The target is an aminoglycoside phosphotransferase from Caudoviricetes, or possibly one domain of it: MMARTLQDVEDARRRVNRIVNGWEAHYQHHLATTLLQRAKHTITNGGTHVVLSRKYQQILRDIDSLIDLADTRLKQHENNNQ

The starting design is a 73-residue minibinder: PSPEEALRALREAASRLRSPAIRRTADNLVDNVVEALAEGPPSDAVINAIVDLAVILRFLAPADDEEEEEEDD

Predicted complex (target, then binder):
């Protein structure tokens, strides 16, 4: 392992702060999409009538739309923070 | 949690969303949940999924509705 200078430590802290801000948006996106996909899985497997119900199918499509919108929001966040 | 409580949480979470596109999609989701519940009693798994959706929408919304616009720098 190599020793670090004080300059390198300060540069690393600045990069960590920028990464944490972008990381928070990325973390929120990952958490949101993971929970959205879990909700889809739960609905699909938790109610046998979901396959037959047009309303539950529309709910699944609305969840997919939220995933796409969350992805778009993450990309906008990355552009703004760069 | 009861179906009514889950739906109320979902509505409240949707109402806090600021992005018009996300808000519109969430409002549509709420309407579809209302109609799905009217088709018949939901299973416990479906109720839990609705609660999870409410949590997700609250996560997508700002923490404090009107006051938080950019105060934490």
């Amino acid at each position: 392992m190599m020793a670090r200078t004080l300059q390198d430590v300060e540069d690393a802290r600045r990069r960590v702060n920028r990464i944490v801000n972008g990381w928070e948006a990325h973390y929120q996106h990952h958490l949101a999409t993971t929970l959205l996909q879990r909700a889809k899985h739960t609905i699909t497997n938790g109610g046998t009538h979901v396959v037959l119900s047009r309303k539950y199918q529309q709910i699944l499509r609305d969840i997919d739309s939220l995933i796409d919108l969350a992805d778009t929001r993450l990309k906008q966040h990355e552009n703004n923070n760069q | 949690p009861s179906p009514e409580e889950a739906l109320r949480a979902l509505r409240e979470a949707a109402s806090r969303l600021r992005s018009p596109a996300i808000r519109r999609t969430a409002d549509n989701l709420v309407d579809n949940v209302v109609e799905a519940l009217a088709e018949g009693p939901p299973s416990d798994a479906v109720i839990n999924a609705i609660v999870d959706l409410a949590v997700i929408l609250r996560f997508l919304a700002p923490a404090d509705d009107e006051e938080e616009e950019e105060e934490d720098d």

The site is mostly helical. The binder's second helix runs along target Lys55, Tyr56, Ile59, Asp62, Leu66 and Leu69, while its third lies against target Gln28, Leu31, Leu35, Leu36, Ala39, Thr42 and Ile43. Every structure here, and every verdict on binding, is computed rather than measured. Each variant is compared with the working design, the best so far, and replacements are always in the binder.

Is the binder improved by Asn28Ser, Pro62Arg, Glu67Leu and Glu70Met? Asn28 hydrogen-bonds to target Asp62; the others have no lasting contact. It appears so in the prediction, and this becomes the working design. The pose shifts: Ser28 keeps the bond, Leu67 meets target Ala25, His29, Arg73 and His77, and Met70 meets that histidine too. Binder Arg62 stays free, while Glu71 pairs with target Arg73. New nonpolar contact plausibly helps, though no replacement is isolated.

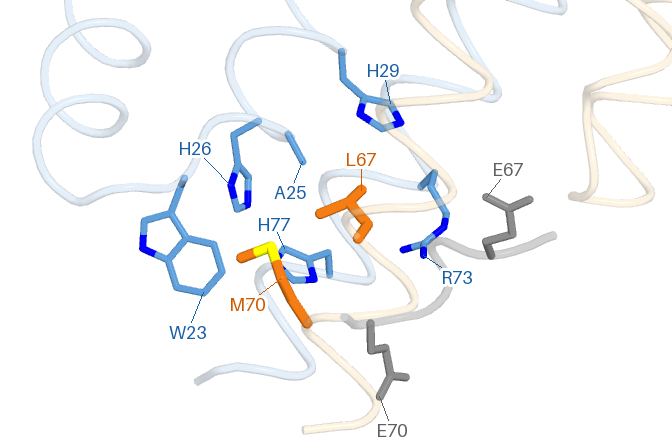
Glu67Leu and Glu70Met near target Ala25, His29, Arg73 and His77, with the old binder overlaid on the new pose, old side chains gray, new ones orange and target residues blue. Each close-up shows one of several predicted models, with close polar atoms joined by dashes; a bond that most other predictions lack is treated as absent in the text.

Do Ile22Met, Ala26Val, Leu29Ile and Leu67Arg leave binding about equal? The originals touch, respectively, target Leu69; Leu66, faintly; Ile59 and Asp62; and the patch around Arg73. No; predicted binding is far worse, with no reliable pose. Charge repulsion from target Arg73 is one possible cause.

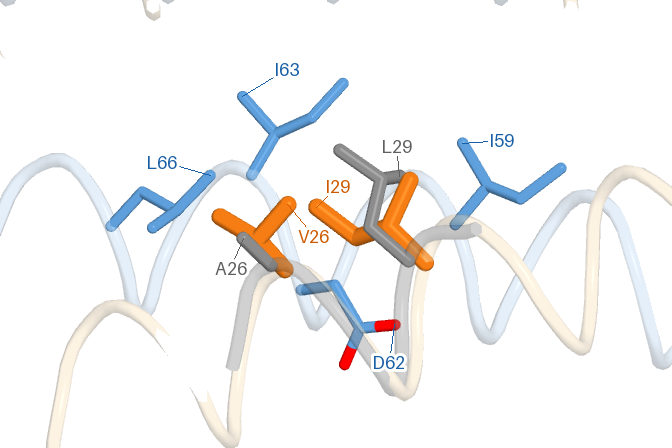
Leu29Ile and Ala26Val on the earlier pose, near target Ile59, Asp62 and Leu66.

How does Leu53Val with Met70Leu compare? Binder Leu53 rests on target Ala39 and Ile63, and Met70 on target His77. The variant is predicted to underperform. In a different pose, Val53 loses its contacts and Leu70 meets target Ala25 and Arg73. Valine may be too short to anchor the helix.

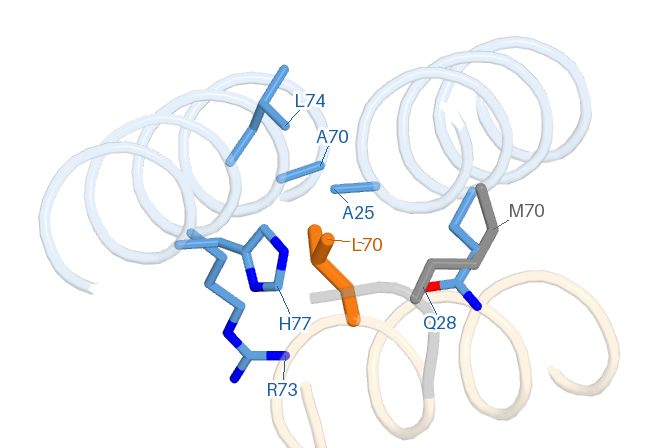
Met70Leu near target Ala25, Arg73 and His77, with the old binder overlaid on the new pose.

What is the impact of Ala21Val, Leu60Thr, Met70Tyr and Glu71Phe? Ala21 touches target Leu69, Leu60 grazes target His29 and Ala70, and Met70 and Glu71 contact target His77, with Glu71 also bridging to Arg73. Strongly negative, the prediction says, and no dependable pose emerges. Phenylalanine cannot form that salt bridge, which may contribute.

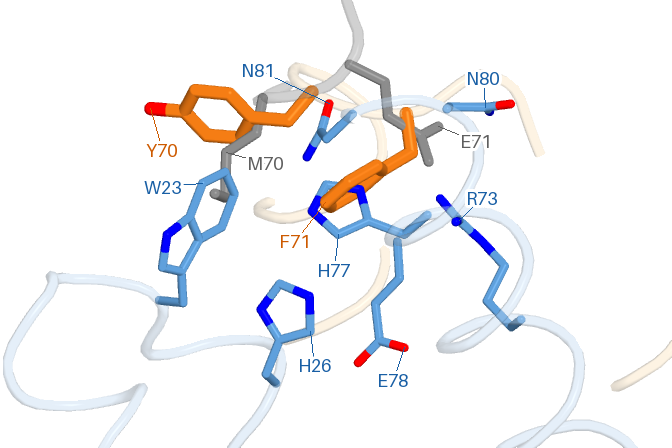
Glu71Phe and Met70Tyr on the earlier pose, near target Arg73 and His77.

Do Leu29Phe, Val46Tyr, Leu60Gln and Ala63Ser improve the binder? The originals lie, in order, against target Ile59 and Asp62; Tyr56; His29 and Ala70, lightly; and Gln28 and His29. It appears not; computed binding worsens sharply and the placement is uncertain. The rings may crowd the interface, or the polar groups may be poorly accommodated.

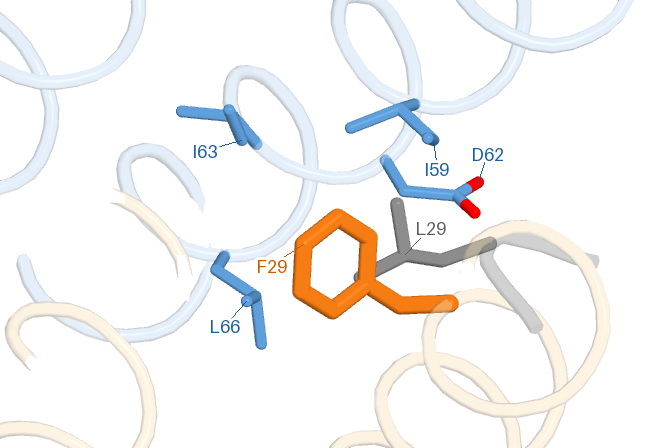
Leu29Phe beside target Ile59, Asp62, Ile63 and Leu66.

True or false: does a variant with Leu29Phe, Ala49Arg, Phe59Leu and Leu67Phe bind about as well as the working design? Leu29 sits on target Ile59 and Asp62, Ala49 on Thr42 and Ile43, Phe59 loosely on Gln28, and Leu67 on the Arg73 patch. False; it is predicted to bind far worse, without a credible pose. Extra bulk at close contacts is a plausible explanation.

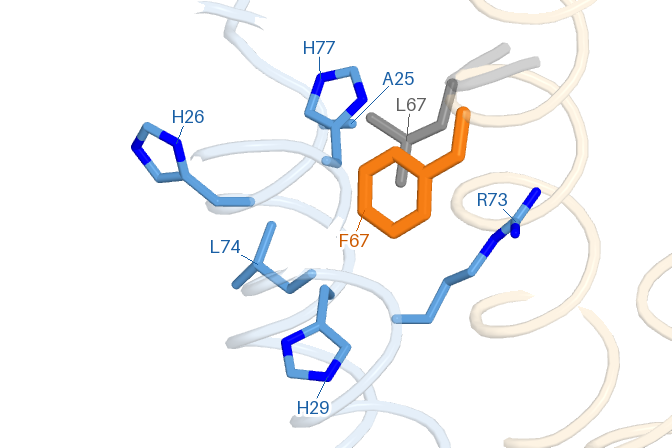
Leu67Phe beside target Ala25, His29, Arg73 and His77.

How do Leu60Arg and Ala63Val measure up? Leu60 brushes target His29 and Ala70, while Ala63 nestles against target Gln28 and His29. They are expected to fall far short, and the complex is not reliably modelled. There may be little room here for a charge or a branched side chain.

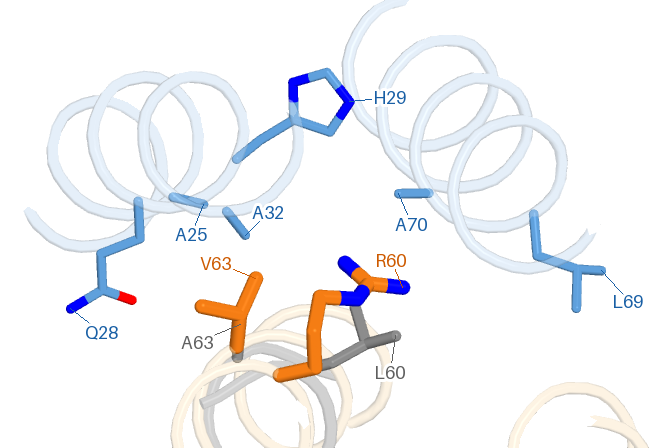
Leu60Arg and Ala63Val near target Gln28, His29, Ala32 and Ala70.

How would you describe the effect of Phe59His and Glu66Leu? The old residues only skim target Gln28 and Ala25, respectively. Strongly positive by prediction, so both enter the working design. His59 hydrogen-bonds to target Gln28 and lies against Leu31 and Ala32, while binder Leu66 covers target Asn21, Glu24 and Ala25. A polar ring suits the glutamine, and leucine removes a negative charge near target Glu24; either could account for the gain.

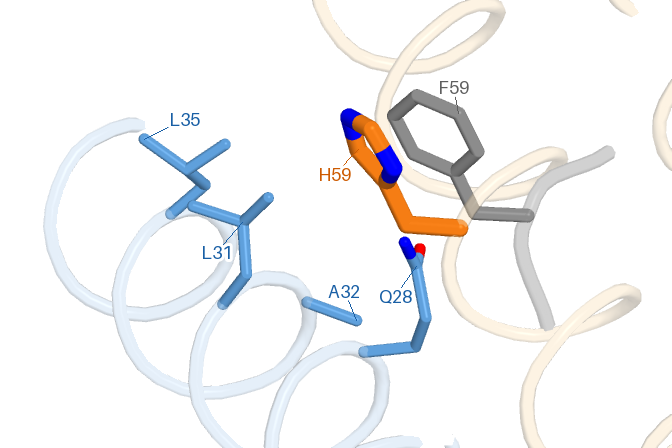
Phe59His beside target Gln28, Leu31, Ala32 and Leu35.

Is the binder improved by Ala45Arg and Glu71Gln? Ala45 grazes target Thr42, and Glu71 bonds to target Arg73 and His77. It appears not; predicted binding drops steeply. The pose shifts, neither new residue holds a contact, and binder Leu29 leaves target Ile59. Glutamine has nearly glutamate's shape, so the missing charge may matter, though the arginine could also be responsible.

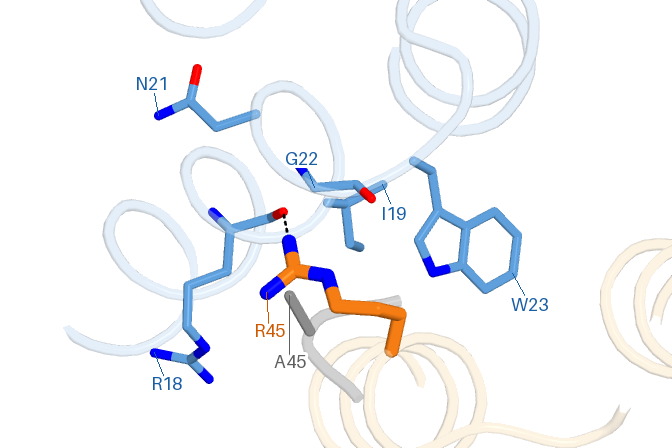
Ala45Arg near target Arg18, Asn21 and Trp23, with the old binder overlaid on the new pose.

Is binding about equal after Thr25Met and Pro42Ile? Thr25 touches target Asp62 and Leu66, and Pro42, in a loop, brushes target His49 and Tyr56. No; it is computed to be far worse. Met25 adds target Ser65 and Leu69, but binder Ala21 loses that leucine, and Ile42 only grazes target Tyr56. The contacts explain little; perhaps proline was bracing the loop.

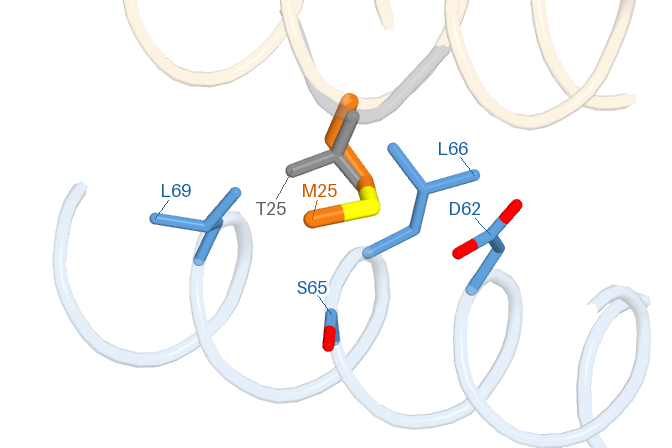
Thr25Met beside target Asp62, Ser65, Leu66 and Leu69.

How do Ala26Tyr, Val46Thr, Ala49Gln and Glu71Ser compare with the working design? The originals contact, in order, target Leu66, faintly; Ile43; Ala39, Thr42 and Ile43; and Arg73 and His77. They are predicted to underperform badly. The binder sits differently, and of the new residues only Ser71 keeps a contact, touching target Arg73 without a salt bridge. Polar replacements probably suit the surface around target Ile43 poorly.

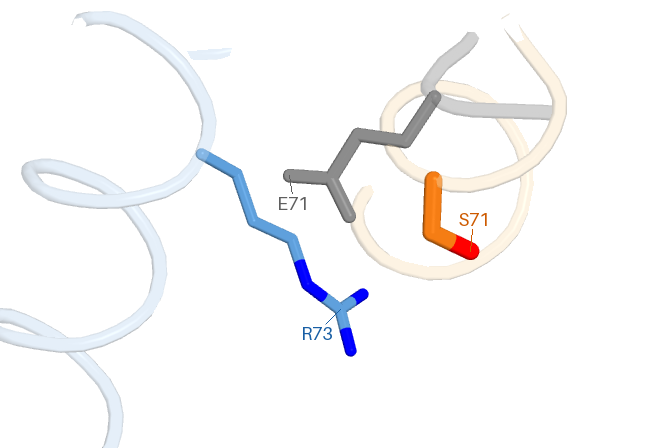
Glu71Ser beside target Arg73, with the old binder overlaid on the new pose.

What is the impact of Ile56Gly, at a residue resting on target Ala32, Leu35 and Leu36? Positive, according to the prediction, and it joins the working design. Gly56 hardly reaches the target, but binder Asp52 now lies against target Leu35 and forms a salt bridge with Arg38. Although glycine usually destabilizes helices, removing the side chain may let this one settle closer.

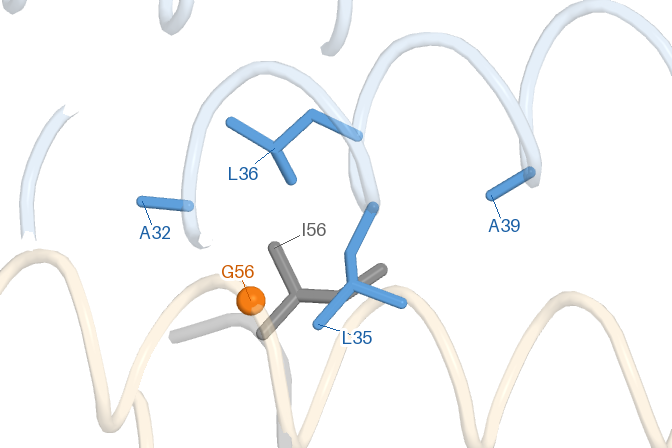
Ile56Gly facing target Ala32, Leu35, Leu36 and Ala39.

Does Ala21Gly, at a contact with target Leu69, improve the binder? It appears not; predicted binding is about unchanged, and alanine stays. The contact fades, suggesting that the methyl group contributes little.

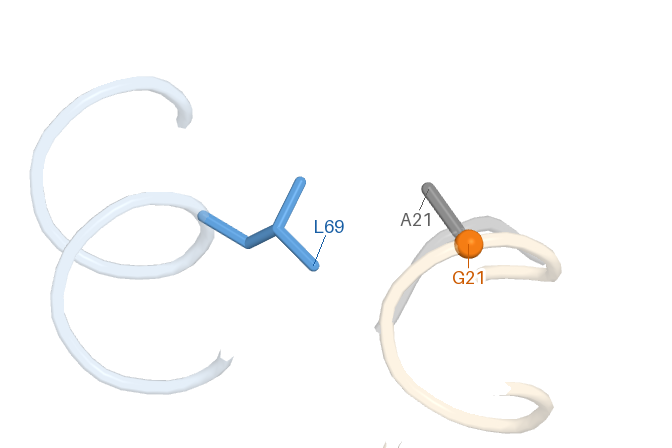
Ala21Gly beside target Leu69.

Does Ala26Val, at a residue just reaching target Leu66, leave binding about equal? Yes, as modelled, and it is not adopted. Valine's contact is equally faint, so it seems to bury little more. This replacement alone probably does not explain the earlier loss in the variant containing it.

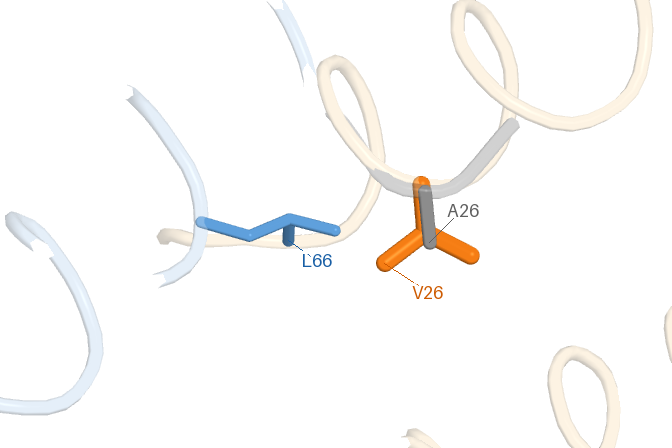
Ala26Val beside target Leu66.

How does Asp52Trp compare, given that Asp52 touches target Leu35 and Ala39 and pairs with Arg38? It is predicted to match the working design, which keeps aspartate. Tryptophan lies against the same residues, perhaps repaying the lost salt bridge with a broader surface.

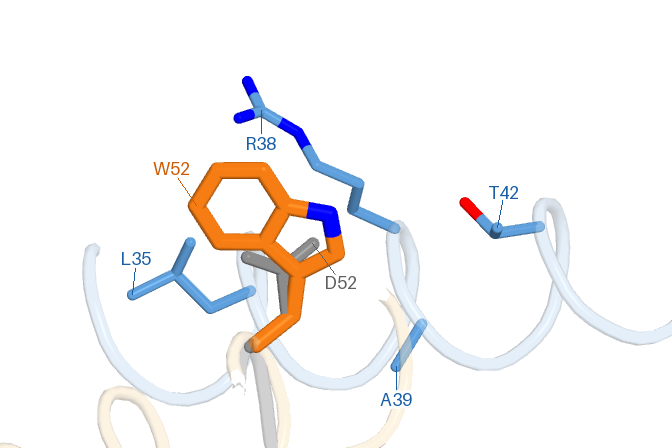
Asp52Trp beside target Leu35, Arg38, Ala39 and Thr42.

How would you describe the effect of Ile22Pro, at another contact with target Leu69? Negligible in the prediction, so isoleucine remains. Proline keeps the contact, and is probably tolerated because it falls near the start of the helix.

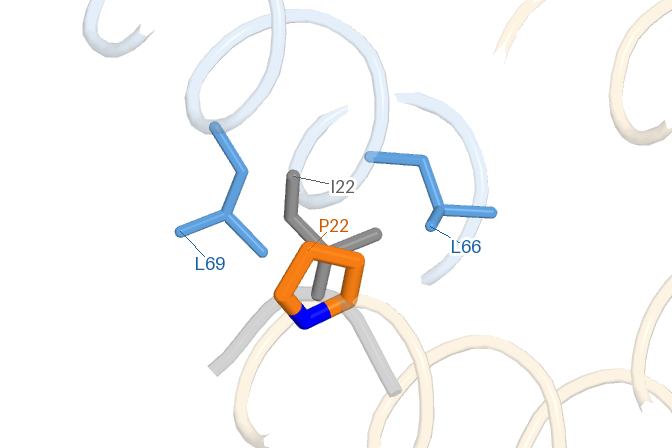
Ile22Pro near target Leu66 and Leu69.

Do Leu29Tyr, Asn32Arg, Asp52Tyr and Glu71Thr improve the binder? Leu29 and Asn32 both touch target Ile59 and hydrogen-bond to Asp62, Leu29 through its backbone; Asp52 and Glu71 pair with target Arg38 and Arg73. It appears not; computed binding is far weaker. Arg32 gains a salt bridge to target Asp62, but it and Tyr29 leave Ile59, and binder Ser28 loses its hydrogen bond. Tyr52 and Thr71 cannot keep their predecessors' salt bridges. Together these losses probably outweigh the gain.

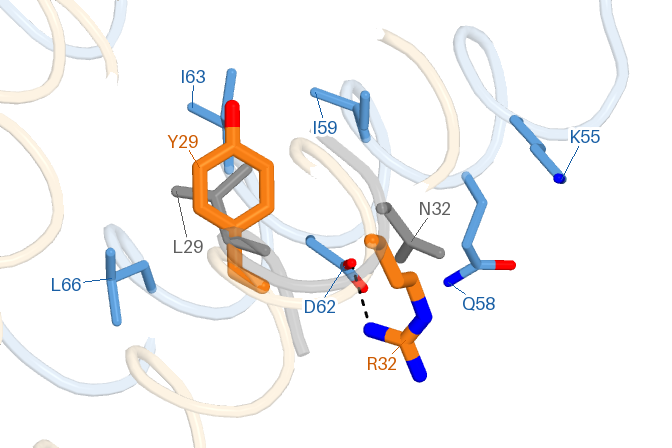
Leu29Tyr and Asn32Arg near target Gln58, Ile59, Asp62 and Ile63.

Is binding about equal with Ala45Gly, Ala49Lys, Leu57Arg and Glu71Asp? Ala45 skims target Thr42, Ala49 fits against target Ala39, Thr42 and Ile43, Leu57 brushes target Leu36 and Leu66, and Glu71 bonds to target Arg73 and His77. No; predicted binding is far worse, with no trustworthy pose. Long, charged side chains probably fit this largely nonpolar surface poorly, and aspartate may lack glutamate's reach.

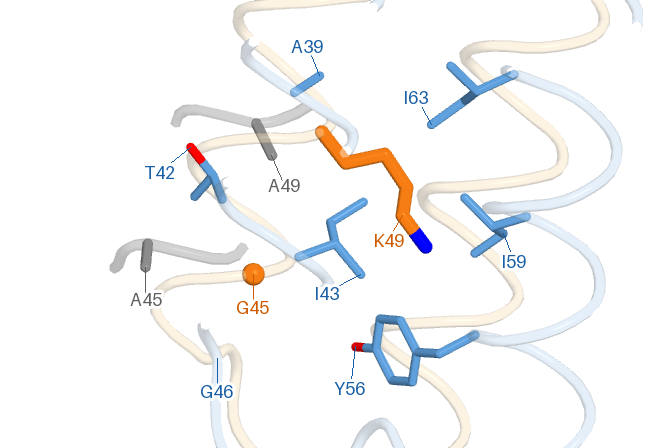
Ala49Lys and Ala45Gly on the earlier pose, near target Ala39, Thr42 and Ile43.

The best design carries Asn28Ser, Ile56Gly, Phe59His, Pro62Arg, Glu66Leu, Glu67Leu and Glu70Met. It is predicted to bind far better than the start, with a confidently modelled interface: PSPEEALRALREAASRLRSPAIRRTADSLVDNVVEALAEGPPSDAVINAIVDLAVGLRHLARADDLLEEMEDD

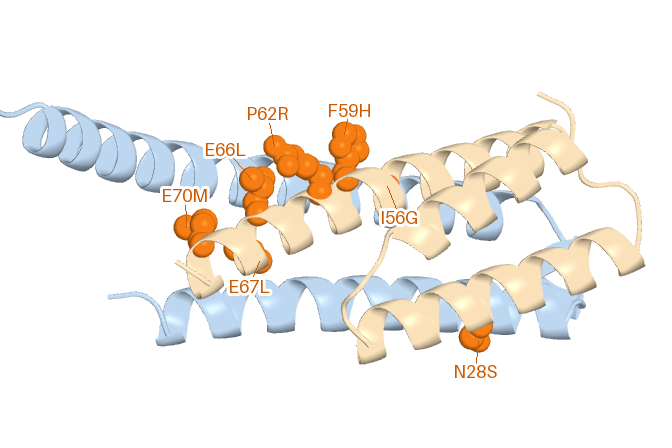
The whole final complex, with the target pale blue, the binder pale orange and side chains that differ from the start as orange spheres.

The predictions favor a binder that fits closely along both helices. On the second, that means Leu29 against target Ile59, with small polar residues at 25, 28 and 32 around target Asp62. On the third, it means Ala49 and Leu53 against the nonpolar surface around target Ala39, and glycine rather than isoleucine at 56, the only gain traced to a single replacement. Further along, they favor His59 bonding to target Gln28, nonpolar Leu66, Leu67 and Met70 over the region from target Asn21 and Ala25 to His77, and Glu71 pairing with target Arg73. Binder positions 21, 22, 26 and 52 each tolerate the replacement tried there alone.

The predictions discourage replacing binder Leu29, Leu60 or Glu71, shortening Leu53, and putting larger residues at 49 or 63. Each of these changes came with others, so the cautions are inferences from shared patterns.